Engineering a minibinder against a MarR family regulator

The target was a MarR family transcriptional regulator from Selenomonadaceae, possibly a single domain of it.

Target sequence: MHEIHLKRVYEAAEPSDGVRVLVDRLWPRGIRKADLPYDVWAKEVTPSSELRTLYHRGEMPFAGFREGYAEELEASEGAAAFAERCREWLKTQNVTLLYAAKNQQENHALVLAAWLRQKIG

Starting binder sequence: MSLAEQYAQLVKDTKKYIKAHYKIVARGETSDAYVEAMFLLSLARQLKELKKAAGGGLAFEAQGEKLIRKIKRLYRKAARRYRRALRRAAQ

Folding the sequences together gives this model.
């Protein structure tokens, strides 16, 4: 079965990654664009500037960020379209969400992956 | 953690994030204040849910009730300011 994977942009690309989707709003620091193998840059599914700012300043905990981002995704036509694209890709290959965040236990890519898995079933 | 411990912690956290809300407002960040106020509403819902699950009689219950009322006022004010700012920007 094909799956949604998460991988930091600084980790080596592997054939098993399948479709490689960058899910950061900004280009990852320290990586030239020619040097990151990715297939799609899905800016439309990234968290709002408000959520990013509140979370990074400590004005909102991760649980609040997670809930707010999931609500943004649920209300987003772009996110719905992206979920449909993921469903099609998963018929033949994995989908790997690429992110730069250092904290691998608390980041927006985890929230997006969970939301996608729920939507795609 | 017990329901009583979870409630006490949530009261403490709610005070922290209300304080953060005032700082956001002082910086004039209307859209951030509105989004943060929506998060505060979720904290108010959690306070109500924990109180219901525990059956009442919690150590910080009076403080929690005051925080819920304050959050409702802050949300209404933040929402009003945000909608006003959107209308001005559209002119």
């Amino acid at each position: 079965m094909h799956e949604i994977h998460l991988k930091r942009v600084y980790e080596a690309a592997e054939p098993s990654d399948g479709v490689r989707v960058l899910v950061d709003r900004l280009w990852p620091r320290g990586i030239r664009k020619a040097d990151l193998p990715y297939d799609v840059w899905a800016k439309e599914v990234t968290p709002s500037s408000e959520l990013r700012t509140l979370y990074h300043r400590g004005e909102m905990p991760f649980a609040g960020f997670r809930e707010g981002y999931a609500e943004e995704l649920e209300a987003s036509e772009g996110a719905a379209a992206f979920a449909e694209r993921c469903r099609e890709w998963l018929k033949t290959q994995n989908v790997t969400l690429l992110y730069a965040a250092k904290n691998q236990q608390e980041n927006h890519a985890l929230v997006l992956a969970a939301w996608l898995r729920q939507k795609i079933g | 953690m017990s329901l009583a411990e979870q409630y006490a912690q949530l009261v403490k956290d709610t005070k922290k994030y209300i304080k953060a809300h005032y700082k956001i407002v002082a910086r004039g960040e209307t859209s951030d204040a509105y989004v943060e106020a929506m998060f505060l509403l979720s904290l108010a819902r959690q306070l109500k849910e924990l109180k219901k699950a525990a059956g009442g009689g919690l150590a910080f219950e009076a403080q929690g009730e005051k925080l819920i009322r304050k959050i409702k006022r802050l949300y209404r004010k933040a929402a009003r300011r945000y909608r006003r700012a959107l209308r001005r920007a559209a002119q």

All structures and binding changes described here were predicted by computation rather than observed in experiments.

The first mutant combined p.Ala20Arg and p.Arg27Trp in helix 1 of the binder and was expected to be a far weaker binder than the starting design, which remained the reference. Binder Ala20 had rested against target Glu59, while binder Arg27 had formed a salt bridge with that glutamate despite lying near the like charge of target Arg57. The mutant could not be placed reliably on the target. Loss of the bridge or crowding by either larger side chain may have been responsible.

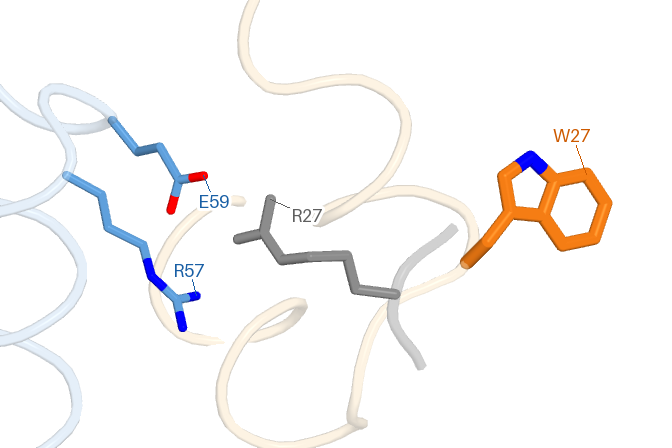
The p.Arg27Trp site, overlaid on the reference pose, with the old side chain gray, the new one orange, and target Arg57 and Glu59 blue. Each close-up shows one of several predicted models, with close polar atoms joined by dashes; only those that persist from model to model count as bonds in the text.

Pairing p.Ala20Met with p.Met38Arg, in helix 2, was expected to enhance affinity. Binder Met20 kept the contact with target Glu59 and also reached Gly58 in the same loop. Binder Met38 had lacked a stable partner, whereas Arg38 formed a salt bridge with target Glu71, and a hydrogen bond appeared between binder Ser42 and target Glu67. Both added packing and charge pairing may have contributed. This mutant became the reference.

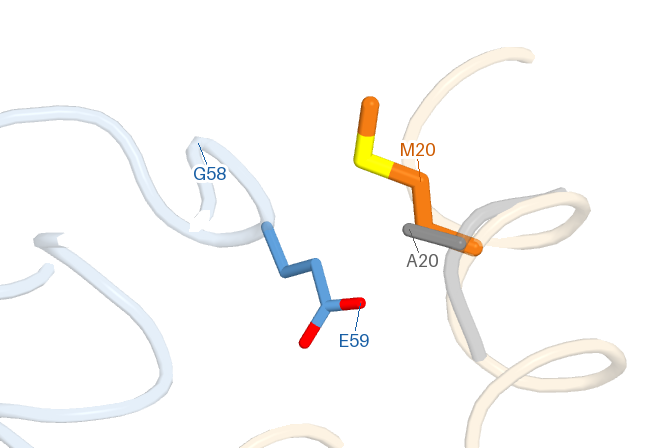
The p.Ala20Met site with target Gly58 and Glu59.

The helix 1 mutation p.Ala4Glu left predicted affinity essentially unchanged. Neither alanine nor glutamate made a lasting contact with the target, and the mutation was not retained.

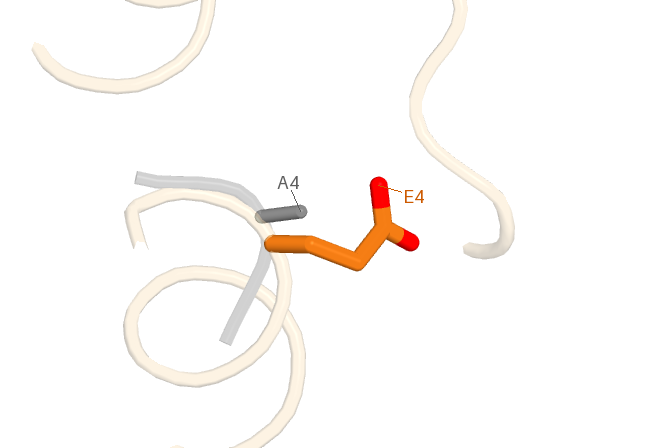
The p.Ala4Glu site, with no target residue near enough to draw.

In helix 2, p.Thr30Ile was about level with the reference by the score. Neither side chain engaged the target consistently, so the added hydrophobic surface presumably had nothing to cover. The binder kept Thr30.

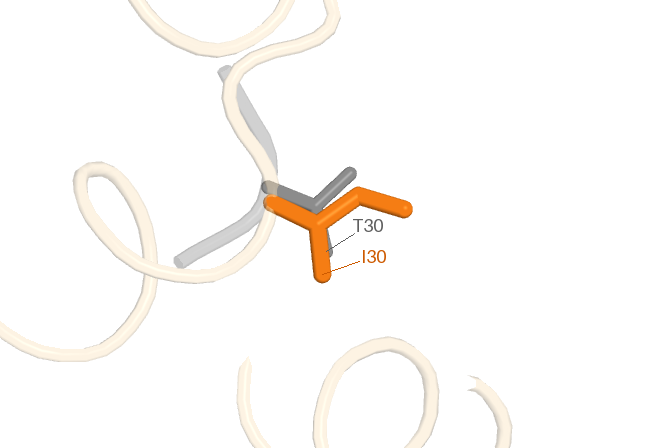
The p.Thr30Ile site, with no target residue in drawing range.

Together, p.Arg27Asp and p.Glu29Pro were expected to reduce affinity sharply. In the reference, binder Arg27 paired with target Glu59, and binder Glu29, in the loop after helix 1, paired with target Arg57 while lying close to Glu59. No dependable binding mode emerged for the mutant. Aspartate would set one acid against another, and proline would remove a charge and constrain the loop, so either could have disrupted this complementary arrangement.

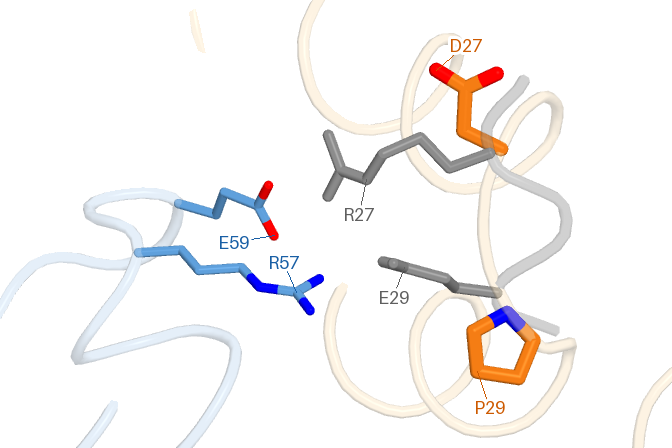
The p.Arg27Asp and p.Glu29Pro sites with target Arg57 and Glu59.

A mutant carrying p.Glu29Tyr and p.Asp32Trp was far inferior by the score, and its position on the target was uncertain. Binder Asp32, in helix 2, had sat near the like charge of target Glu50. Any relief from removing that acid was apparently outweighed by losing the bridge from binder Glu29 to target Arg57, by the bulk of the aromatic rings, or by both.

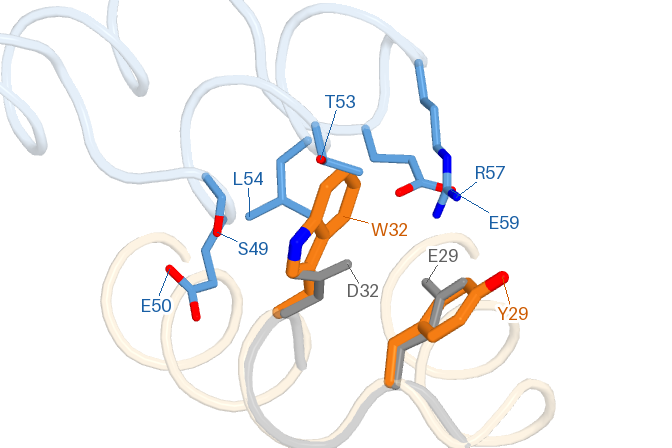
The p.Glu29Tyr and p.Asp32Trp sites, overlaid on the reference pose, with target residues including Glu50, Leu54 and Arg57.

The helix 2 mutations p.Val35Lys and p.Ser42Asn were jointly expected to hurt binding severely. Binder Val35 had nestled against target Glu50, Leu51 and Leu54, and binder Ser42 had hydrogen-bonded to target Glu67. The mutant gave no trustworthy complex. Forcing a long, charged lysine against the leucines was a plausible cause, although asparagine might also have disturbed the hydrogen bond.

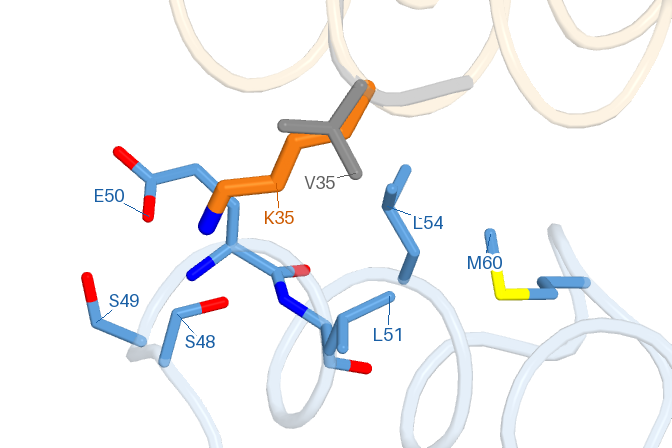
The p.Val35Lys site, overlaid on the reference pose, with target residues including Glu50, Leu51 and Leu54.

A much weaker binder was expected from p.Glu29Phe with p.Asp32Arg. In principle, arginine at binder position 32 could have turned repulsion from target Glu50 into attraction, but no reliable structure supported this. Every mutant that had replaced binder Glu29 had now fared poorly, suggesting that its bridge to target Arg57 mattered, though each also carried a second mutation.

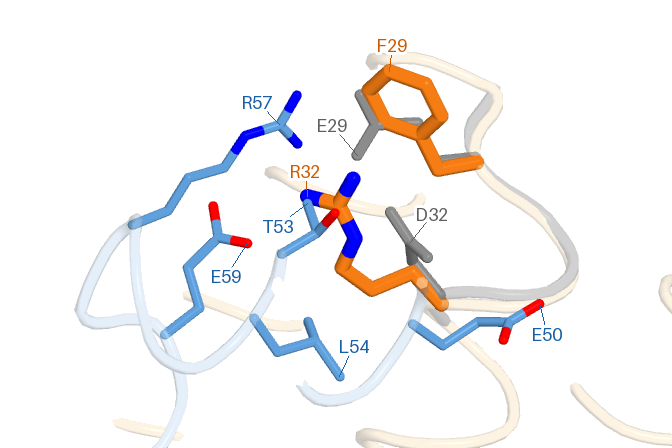
The p.Glu29Phe and p.Asp32Arg sites, overlaid on the reference pose, with target residues including Glu50 and Arg57.

On its own, p.Tyr17Ser in helix 1 was expected to reduce affinity greatly. Binder Tyr17 had lain across Glu59, Met60 and Pro61 of the target loop, and with serine the binder had no well-defined placement. Serine retains a hydroxyl but lacks the reach and broad face of the ring, so aromatic packing probably anchored this part of the interface.

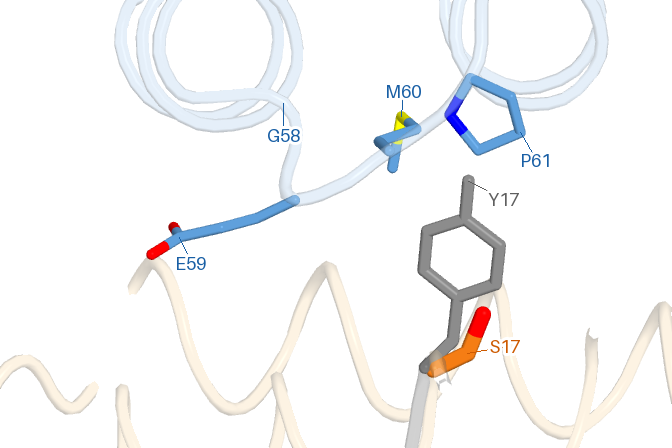
The p.Tyr17Ser site, overlaid on the reference pose, with target Gly58 through Pro61.

Combining p.Tyr17Asn with p.Arg38Lys gave a mutant markedly inferior by the score, again without a convincing bound structure. Asparagine removed the ring that had covered the target loop, while lysine shortened the side chain that had reached target Glu71. Given the serine result, loss of the ring could have been enough to explain the decline.

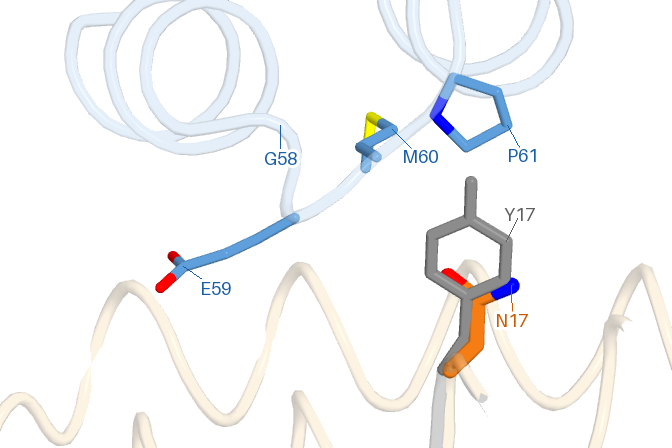
The p.Tyr17Asn site, overlaid on the reference pose, with target Gly58 through Pro61.

Further along helix 1, p.Ile24Tyr was expected to hurt binding badly. Binder Ile24 had pressed against target Glu59, and the tyrosine mutant could not be positioned with confidence. A space suited to a compact, branched side chain was probably too tight for a long, rigid ring.

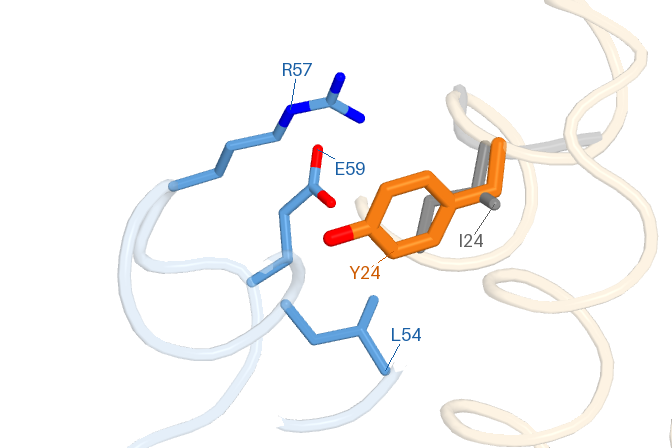
The p.Ile24Tyr site, overlaid on the reference pose, with target Leu54, Arg57 and Glu59.

Tested alone, p.Arg38Lys was expected neither to help nor to hurt appreciably, and it was not adopted. Lysine kept the positive charge but made no persistent contact, so the defined bridge from binder Arg38 to target Glu71 appeared dispensable. This also pointed to p.Tyr17Asn as the damaging mutation in the earlier pair.

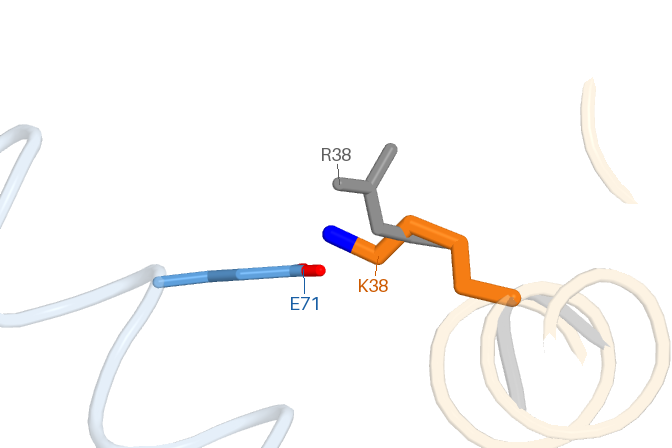
The p.Arg38Lys site with target Glu71.

At the same position, p.Arg38Leu was expected to give a weaker binder. Like lysine, leucine lost the bridge to target Glu71 and found no regular partner, but it also removed the charge. The comparison suggested that a positive charge near this acidic stretch of the target was useful even without a fixed pairing. The binder kept Arg38.

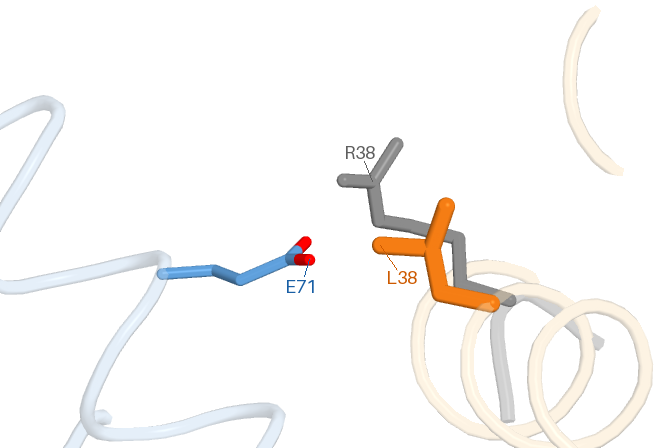
The p.Arg38Leu site with target Glu71.

The helix 3 mutation p.Arg69Glu made little difference to predicted affinity. Neither residue held a contact with the target, which probably explained why even a charge reversal was tolerated. The reference was unchanged.

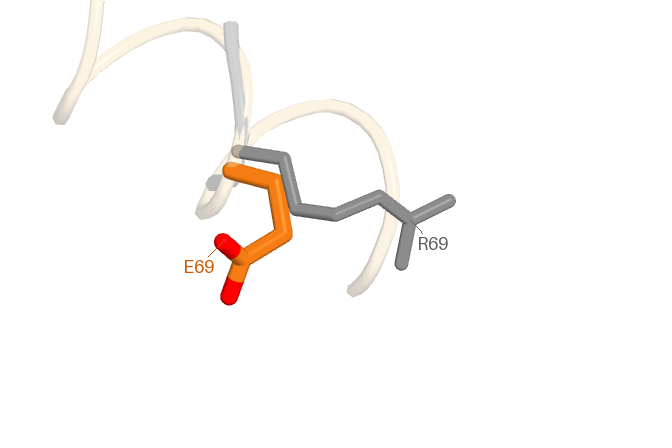
The p.Arg69Glu site, with no target residue close enough to show.

In helix 2, p.Asp32Leu was expected to enhance affinity. Where aspartate had brought a negative charge close to target Glu50, leucine packed against Glu50, Thr53 and Leu54 of the target helix. The gain probably came from exchanging repulsion for nonpolar contact. Tryptophan and arginine had also removed the acid, but their size or the accompanying loss of binder Glu29 may have masked any benefit. This mutant became the reference.

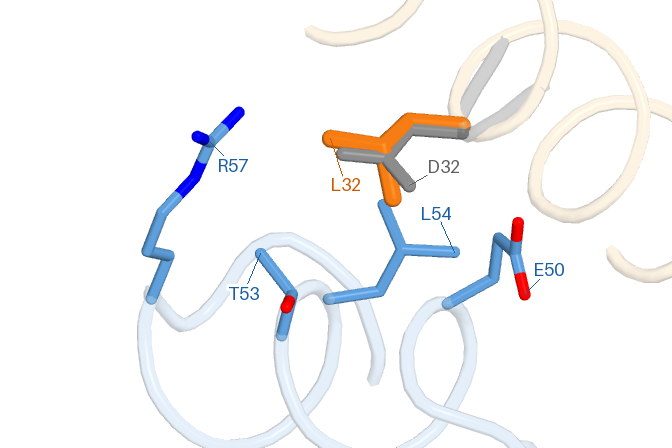
The p.Asp32Leu site with target Glu50, Thr53, Leu54 and Arg57.

Adding p.Ser31Arg and p.Glu36Trp, both in helix 2, produced a mutant far inferior to the new reference by the score. Binder Arg31 still lay against target Glu50 and replaced the serine's hydrogen bond with a salt bridge. Binder Trp36 kept the glutamate's contact with target Leu54 and extended to Glu59 and Met60, and binder Arg45 gained a bridge to target Glu71. However, binder Tyr17 lost its packing against target Glu59 and Met60, and binder Ile24 parted from Glu59. Tryptophan may have displaced helix 1 from the target loop at a cost the new contacts could not repay, although neither mutation was tested alone. Both were discarded.

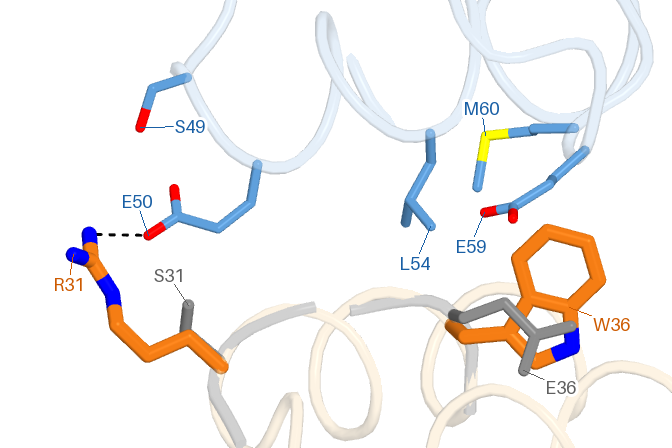
The p.Ser31Arg and p.Glu36Trp sites with target residues including Glu50, Leu54, Glu59 and Met60.

The best design overall carried p.Ala20Met, p.Asp32Leu and p.Met38Arg. Its interface was modelled with confidence, and it was expected to be a far stronger binder than the starting design.

Final binder sequence: MSLAEQYAQLVKDTKKYIKMHYKIVARGETSLAYVEARFLLSLARQLKELKKAAGGGLAFEAQGEKLIRKIKRLYRKAARRYRRALRRAAQ

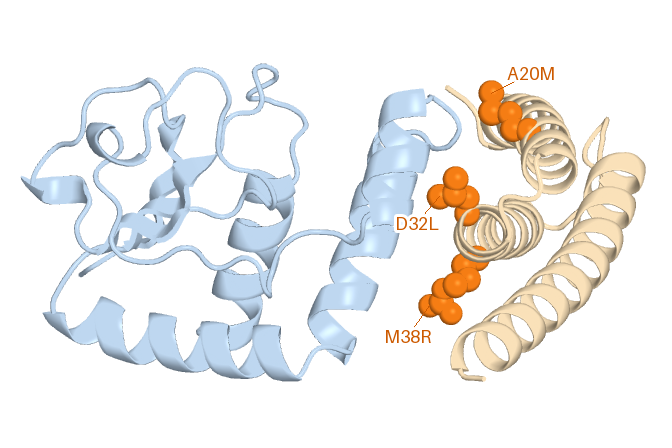
The final complex, with the target pale blue, the binder pale orange, and side chains that differ from the start as orange spheres.

Against the target loop from Glu59 to Pro61, the predictions favored an aromatic ring at binder position 17 and a compact hydrophobic residue at 24, accompanied by binder Met20 and Phe39. Against the target helix from Glu50 to Leu54, they favored moderately sized aliphatic residues, binder Leu32 and Val35, beside a hydrogen-bonding Ser31. The preferred design surrounded this packing with complementary polar groups: binder Arg27 and Glu29 faced target Glu59 and Arg57, binder Ser42 and Arg45 met target Glu67, and a positive residue at binder position 38 lay near target Glu71. The predictions disfavored small polar residues at binder position 17, tyrosine at 24, an acid at 32 and leucine at 38. Less certainly, because the evidence came from paired mutations, they also argued against replacing binder Arg27 or Glu29, placing a charge at 35, or adding bulk at 31 and 36 at the expense of helix 1 packing.